# Editing a nanobody against a PepSY domain-containing protein

Target, a PepSY domain-containing protein from Rhodospirillales: MMTRSIRILAALASLSFAAPAFAADLCKPADGPAKPESEIRAMLEGQGYQIRKIATEDGCIEMKGTDKAGKRAEVYVHPVTGEIVKVK

Starting nanobody: QVQLVESGGGLVRTGGSLRLSCAASGSSLGIYPMKWYRQAPGLQREWIATIMTNGYTFYASSVEGRFTGSRENEETVYLYLNNLEPEDTAVYYCEVYIIEEEVSYWGQGTQVTVSS

Predicted starting complex, target first:
């Protein structure tokens, strides 16, 4: 009983806090189905992006790659609306 | 392992035209965008055009409307330079960026000189 139970029970109570959706989700839910990745890829390539990787981040589709001028870019696209919501 | 060779540069009068070529050898280069840059004496290298694998082309504002890029095949792209001005005098380079490796390959460059 000394017990590994110290599993930081106090920390366990924090479960409920682990979902601070308010702070994390850059792309908020919207009505309608998510666009296929192929559609997001074509839209980004039509703007000159060279795509290295597409993933999900903060409720968004995140593209990592380069822009038309060859500069590194991270592009966040809303999966339902297809809008670019952020570019880093 | 990738080699790029530019050609077609030369001396031309203001208002003249040239066609530059970039020939690539190595792995399958048709899956990567190919880009054109130029470097005038004393200046930093400037991006001027990108030719995407799907045929889309993009240009810097300084050359849009005068320069046209095209892809002939998986290994060769062109840059058509029209209405040349003395300010277009530069060494012109082509480049391919292998995004998975984060490595650029460059040609040796071809000189374009525009006389007044």
């Amino acid at each position: 009983m000394m017990t590994r139970s110290i599993r930081i029970l106090a920390a366990l109570a924090s479960l409920s806090f682990a979902a601070p959706a308010f702070a994390a989700d850059l792309c908020k839910p919207a009505d309608g189905p998510a666009k296929p990745e192929s559609e997001i890829r074509a839209m980004l390539e039509g703007q000159g992006y060279q795509i290295r990787k597409i993933a999900t981040e903060d409720g968004c589709i995140e593209m990592k790659g380069t822009d038309k001028a060859g500069k590194r870019a991270e592009v966040y696209v809303h999966p339902v609306t297809g809008e670019i919501v952020k570019v880093k | 392992q990738v080699q790029l060779v530019e050609s077609g540069g030369g001396l031309v009068r203001t208002g003249g035209s040239l066609r530059l070529s970039c020939a690539a050898s190595g792995s399958s280069l048709g899956i990567y965008p190919m880009k054109w840059y130029r470097q005038a004496p004393g200046l930093q290298r400037e991006w001027i055009a990108t030719i995407m694998t799907n045929g889309y082309t993009f240009y810097a504002s300084s050359v849009e409307g005068r320069f046209t890029g095209s892809r002939e095949n998986e290994e060769t792209v062109y840059l058509y330079l029209n209405n040349l001005e003395p300010e277009d005098t530069a060494v012109y380079y082509c480049e391919v960026y292998i995004i998975e490796e984060e490595v650029s390959y460059w040609g040796q460059g071809t000189q374009v000189t525009v006389s007044s």

The site centred on two target loops, G48 to I51 and T66 to G70, flanked by a helix ending at Q47 and a strand bearing R52. The binder met it with all three CDRs and framework residues Y37 and W47. Numbering is sequential along each chain.

All structures and binding outcomes were computed, and none was measured. Each step edited the working design, meaning the best binder so far.

## Step 1: I99->K

I99, in CDR3, lay against target Q50 and R52. Predicted binding after I99->K was worse than that of the starting design. No reliable pose emerged, possibly because lysine brought a positive charge beside target R52.

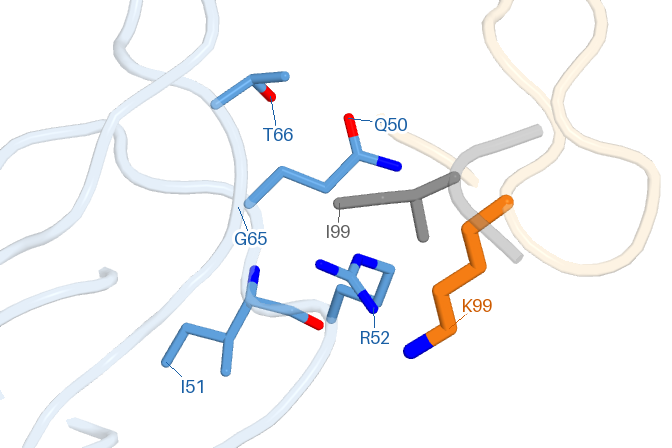
I99->K overlaid on the earlier pose, with the old side chain gray, the new one orange, and target residues, including Q50 and R52, blue. Each close-up shows one of several predicted models, with close polar atoms joined by dashes; some don't hold up in repeat predictions, and the text doesn't count them.

## Step 2: Y56->I

Y56, in CDR2, rested on target G46. After Y56->I, the binder was predicted to hold the target far more tightly, and it became the working design. Isoleucine only grazed G46, while binder K35 gained a hydrogen bond to target Q50. Removing the bulky ring may have let the binder settle better.

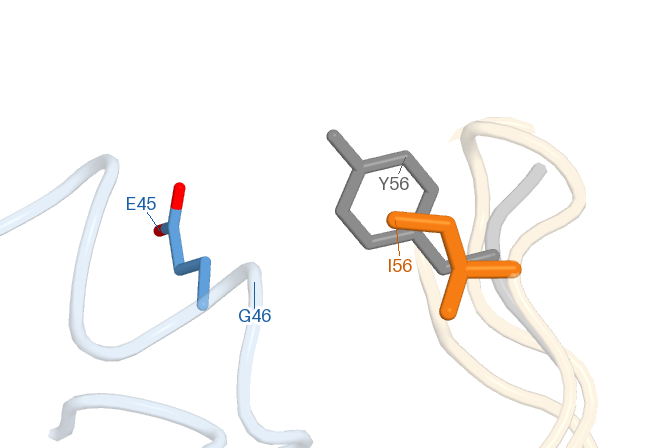
Y56->I beside target E45 and G46.

## Step 3: T50->D + F58->T + Y97->S

In CDR2, T50 hydrogen-bonded to the target K68 backbone, and F58 covered target Q47, G48 and K68. In CDR3, Y97 touched target T66 and made a backbone hydrogen bond to target Q50. The edits produced far looser predicted binding and were dropped. No pose was convincing, perhaps because aromatic surface was lost or aspartate suited the loop poorly.

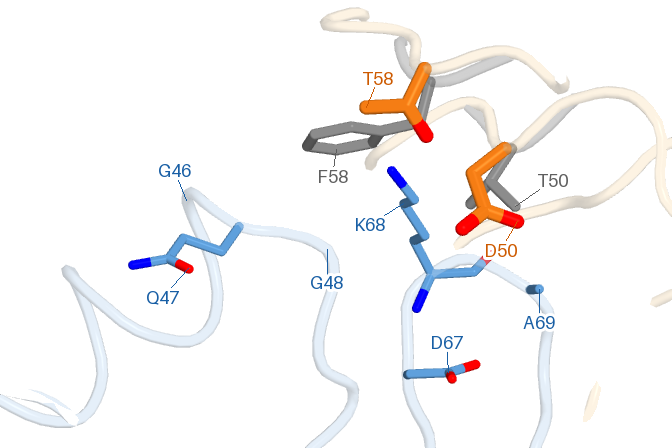
F58->T + T50->D overlaid on the earlier pose, near target Q47, G48 and K68.

## Step 4: K35->N + T50->K + I56->V

K35, in CDR1, bonded to target Q50 and touched A69 and G70. T50 held the target K68 backbone, and I56 skimmed target G46. Modelled binding after these edits was far worse than that of the working design. Placement became uncertain, plausibly because the hydrogen bonds were disrupted.

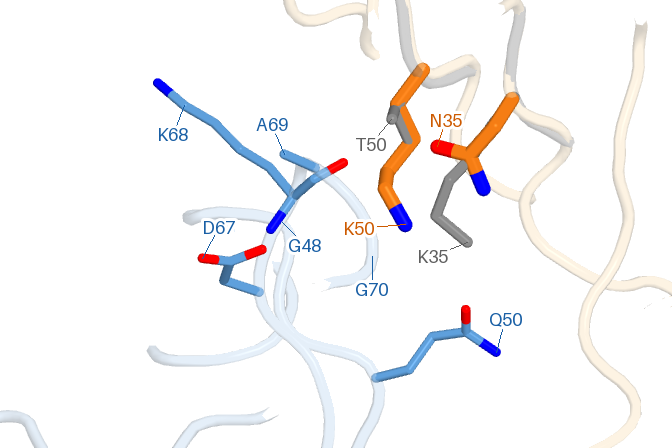
K35->N + T50->K overlaid on the earlier pose, near target Q50 and K68 to G70.

## Step 5: K35->I + Y97->N + I99->V

K35 and Y97 both bonded to target Q50, and I99 touched target Q50, I51 and R52. The edited binder was expected to hold on about as tightly as the working design, which stayed.

I35 touched target A69, N97 bonded to the target G70 backbone, and V99 added target G65 to the old contacts. Binder E102 also formed a salt bridge with target R52. These gains may have offset the lost bonds.

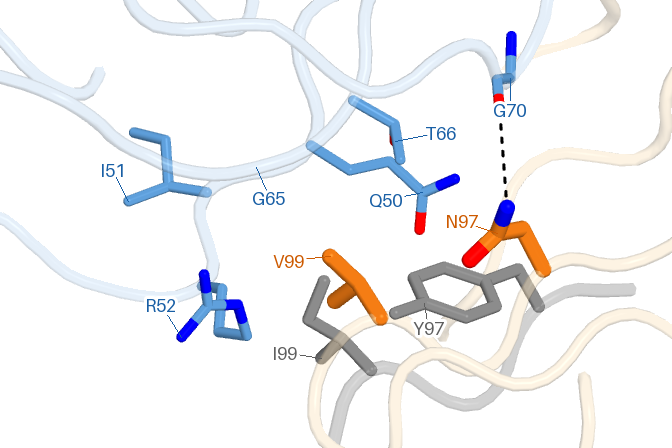
I99->V + Y97->N near target Q50, R52, G65 and G70.

## Step 6: K35->Q

K35 reached from target A69 and G70 to Q50. K35->Q alone produced far looser predicted binding than the working design, with no dependable pose. Since isoleucine had been tolerated alongside other edits, lost charge seemed an incomplete explanation. Nonpolar contact with target A69 may also have mattered.

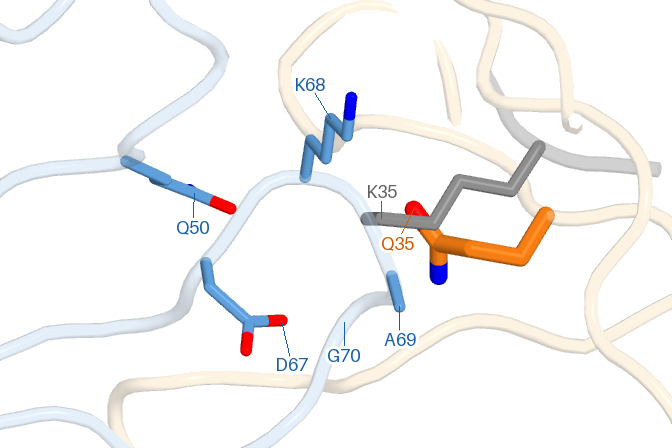
K35->Q near target Q50, A69 and G70.

## Step 7: V103->I

V103, in CDR3, had no lasting target contact. Computed binding after V103->I was on par with that of the working design, and the edit was not kept. Isoleucine also stayed clear of the target, which probably explained the tie.

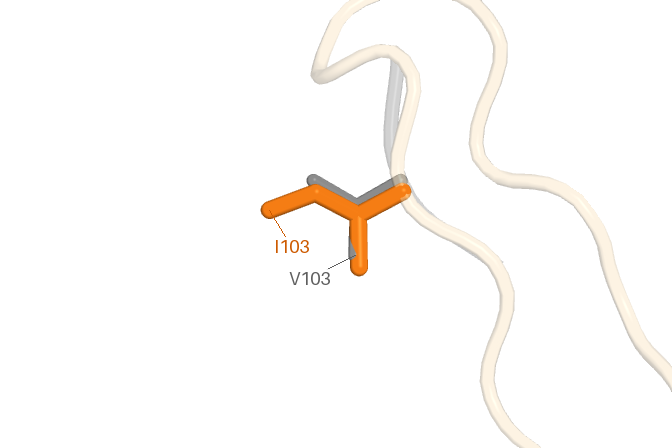
V103->I, with no target residue near enough to draw.

## Step 8: P33->N + K35->Y + T50->E

P33, in CDR1, leaned on target Q50, while K35 and T50 engaged the target loop from K68 to G70. After these edits, the binder was predicted to hold on far more loosely than the working design. Its pose was unresolved. Tyrosine and glutamate may have crowded the loop.

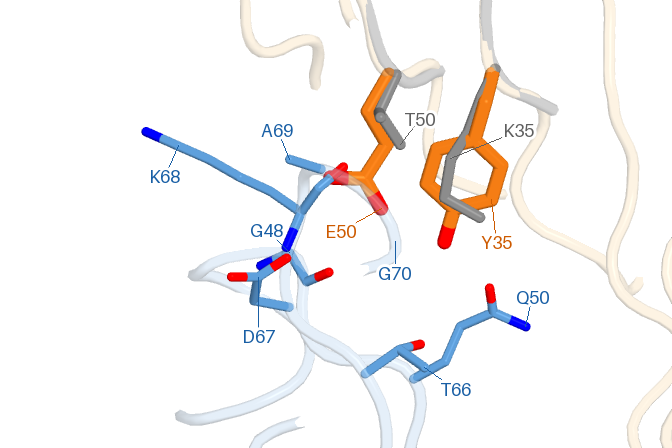
K35->Y + T50->E overlaid on the earlier pose, near target Q50 and K68 to G70.

## Step 9: Y97->L

Y97 touched target T66 and bonded through its backbone to target Q50. Y97->L produced tighter predicted binding and entered the working design.

Leucine kept those interactions and also nestled against Q50. Binder E102 gained a salt bridge to target R52, while I99 lost target I51. A smaller nonpolar side chain probably fitted better between the target loops.

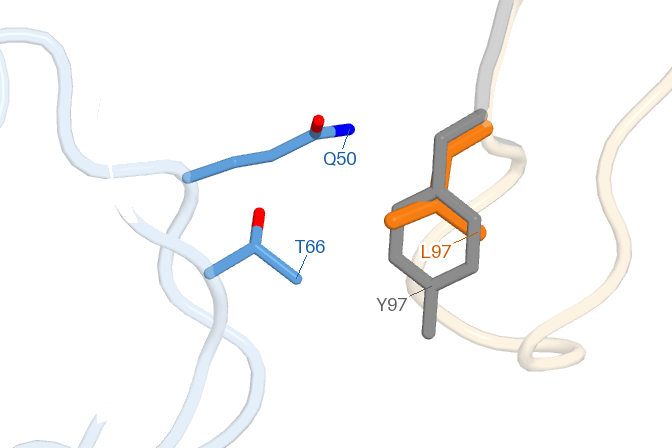
Y97->L beside target Q50 and T66.

## Step 10: P33->M + T50->M + I99->V

P33 touched target Q50, T50 bonded to target K68, and I99 met target Q50 and R52. Predicted binding after the edits was far worse than that of the working design, without a settled pose. V99 had been tolerated in step 5, so the methionines, which removed a rigid ring and a hydroxyl, were likelier causes.

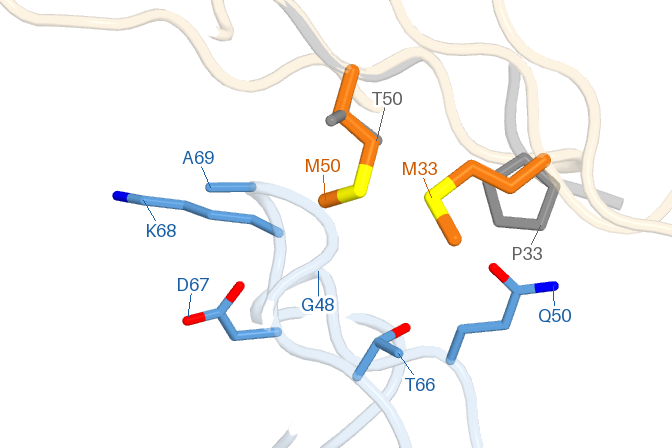
T50->M + P33->M overlaid on the earlier pose, near target Q50 and K68.

## Step 11: T50->D + F58->W + L97->A

T50 and F58 both engaged target K68, and L97 touched target Q50 and T66. With these edits, the binder was expected to hold on far more loosely than the working design. It could not be placed reliably. Added charge, a larger ring or lost leucine packing could each have contributed.

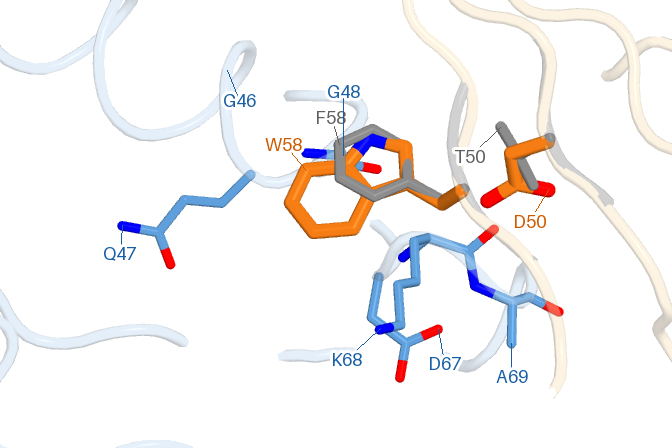
F58->W + T50->D overlaid on the earlier pose, near target Q47, G48 and K68.

## Step 12: S28->N + I31->R + F58->H

S28 and I31, in CDR1, made no regular contact, whereas F58 covered target Q47, G48 and K68. The edits produced looser modelled binding and were discarded. N28 and R31 stayed off the target, and H58 lost G48, suggesting that a smaller, more polar ring covered this patch less well.

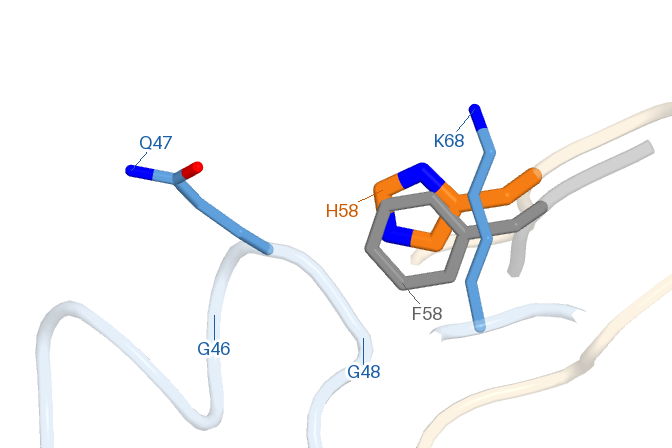
F58->H beside target Q47, G48 and K68.

## Step 13: M52->T

M52, in CDR2, lay over target G48. Predicted binding after M52->T was far worse than that of the working design, and no trustworthy pose remained. Glycine leaves its backbone exposed, and short, branched threonine probably could not cover it as flexible methionine had.

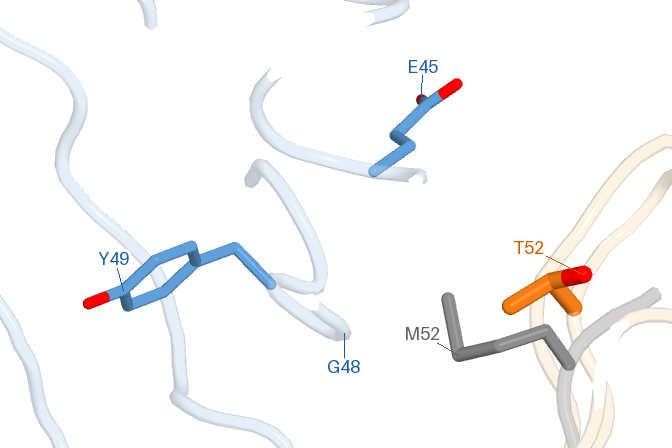
M52->T near target E45, G48 and Y49.

## Step 14: L29->V + T53->P + I56->K

Neither L29 in CDR1 nor T53 in CDR2 touched the target consistently, and by now neither did I56. After these edits, the binder was predicted to hold on more tightly, and it became the working design.

K56 hydrogen-bonded to the target G46 backbone, while V29 and P53 remained out of contact. Binder K35 lost its bond to target Q50, and L97 lost target T66. Lysine suits the exposed carbonyls at a helix end, but proline may also have stiffened CDR2, so no single edit could be credited.

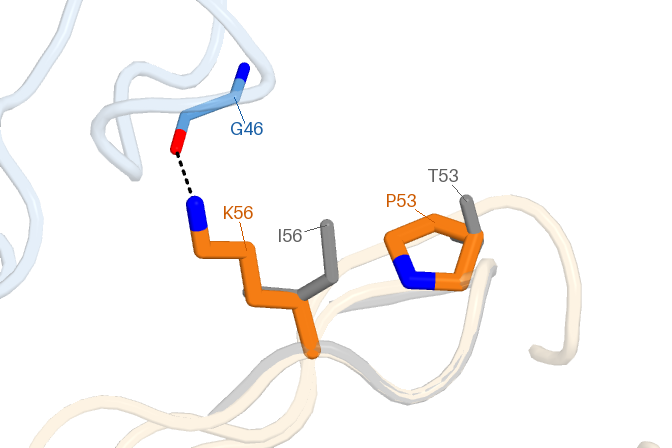
I56->K + T53->P with target G46.

## Step 15: K35->V + K56->Q + F58->E

K35 touched target A69 and G70, K56 bonded to target G46, and F58 covered the patch around target G48. Compared with the working design, the edits produced far looser computed binding. The pose was uncertain, perhaps reflecting the lost ring or the marked shift toward negative charge.

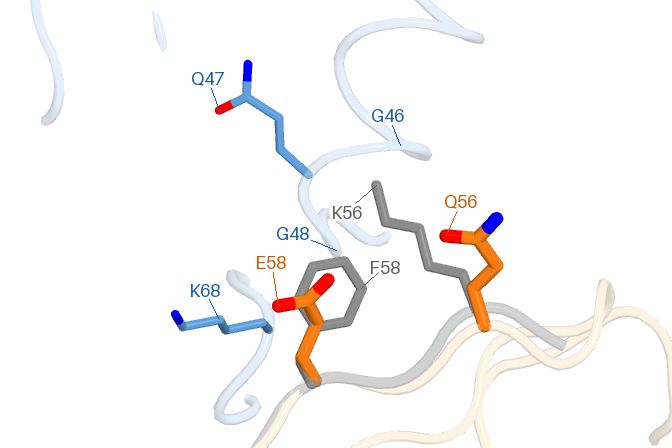
F58->E + K56->Q overlaid on the earlier pose, near target G46 to G48 and K68.

## Step 16: Y32->E + F58->G + I99->T

Y32, in CDR1, brushed target Q50, F58 lay across target Q47, G48 and K68, and I99 met target Q50 and R52. Modelled binding after the edits was far worse than that of the working design. No clear pose emerged, plausibly because so much nonpolar surface was removed.

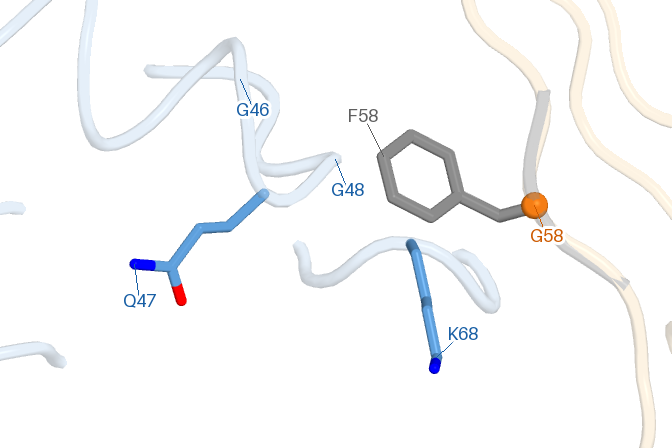
F58->G overlaid on the earlier pose, near target Q47, G48 and K68.

## Step 17: G30->S + I31->S + L97->K

G30 and I31, in CDR1, lacked stable contacts, while L97 touched and bonded to target Q50. The edited binder was predicted to hold on more loosely than the working design. K97 kept the backbone bond but shifted its packing from Q50 to target T66. Charge may have suited this spot poorly, although the serines, still out of contact, could have altered CDR1.

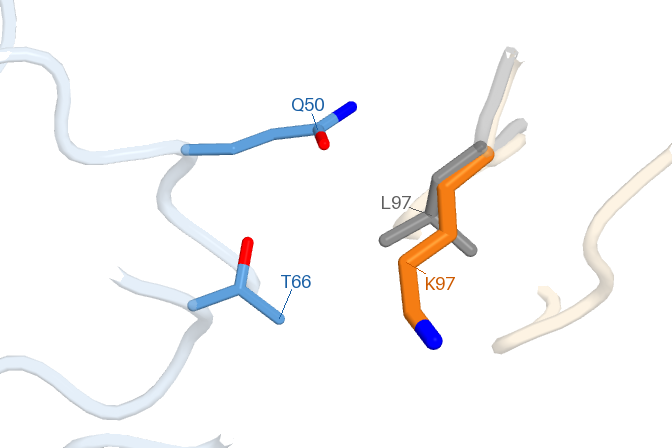
L97->K beside target Q50 and T66.

## Step 18: P33->A + T50->V + L97->I

P33 and L97 lay against target Q50, and T50 bonded to the target K68 backbone. These edits produced far looser predicted binding than the working design, with no credible pose. Valine resembles threonine in shape but lacks its hydroxyl, so the lost bond was a plausible cause, though not an isolated one.

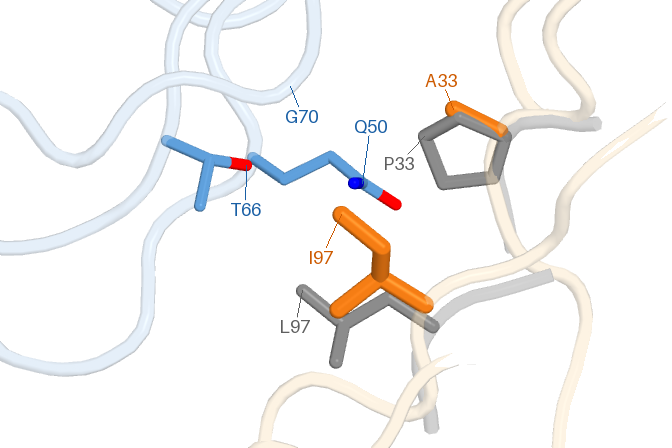
L97->I + P33->A near target Q50, T66 and G70.

## The resulting design: L29->V + T53->P + Y56->K + Y97->L

The best design came from step 14. It had a confidently modelled interface and was predicted to bind far better than the start.

Final nanobody: QVQLVESGGGLVRTGGSLRLSCAASGSSVGIYPMKWYRQAPGLQREWIATIMPNGKTFYASSVEGRFTGSRENEETVYLYLNNLEPEDTAVYYCEVLIIEEEVSYWGQGTQVTVSS

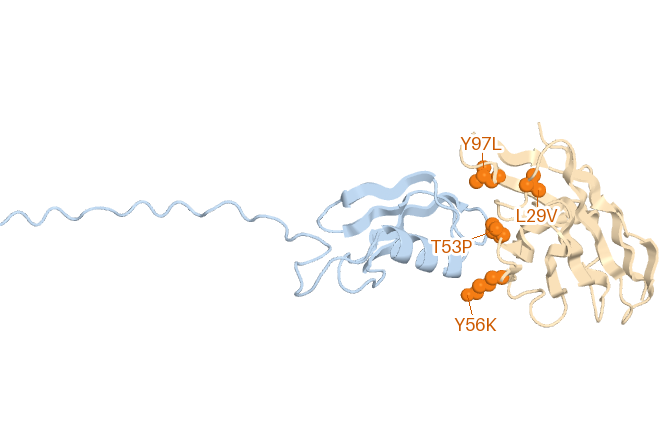
The final complex, with the target pale blue, the binder pale orange and side chains that differ from the start as orange spheres.

## What the predictions favored

The predictions favored hydrogen bonds to exposed target backbone: binder Y37 to A69, W47 and T50 to K68, and K56 to G46. Around these, they favored nonpolar cover, with binder M52 and F58 over target G48, P33 and L97 against target Q50, and I99 beside target R52, near the binder's acidic E102. Lysine remained at binder position 35, where isoleucine was tolerated in one combination.

The clearest binder edits to avoid were K35->Q, M52->T and I99->K, each unfavorable alone, and tyrosine fared worse than an aliphatic side chain at positions 56 and 97. Every replacement of T50 or F58 also lowered predicted binding, though always alongside other edits, so the safest choices there were a small hydroxyl-bearing side chain and a phenyl ring, respectively.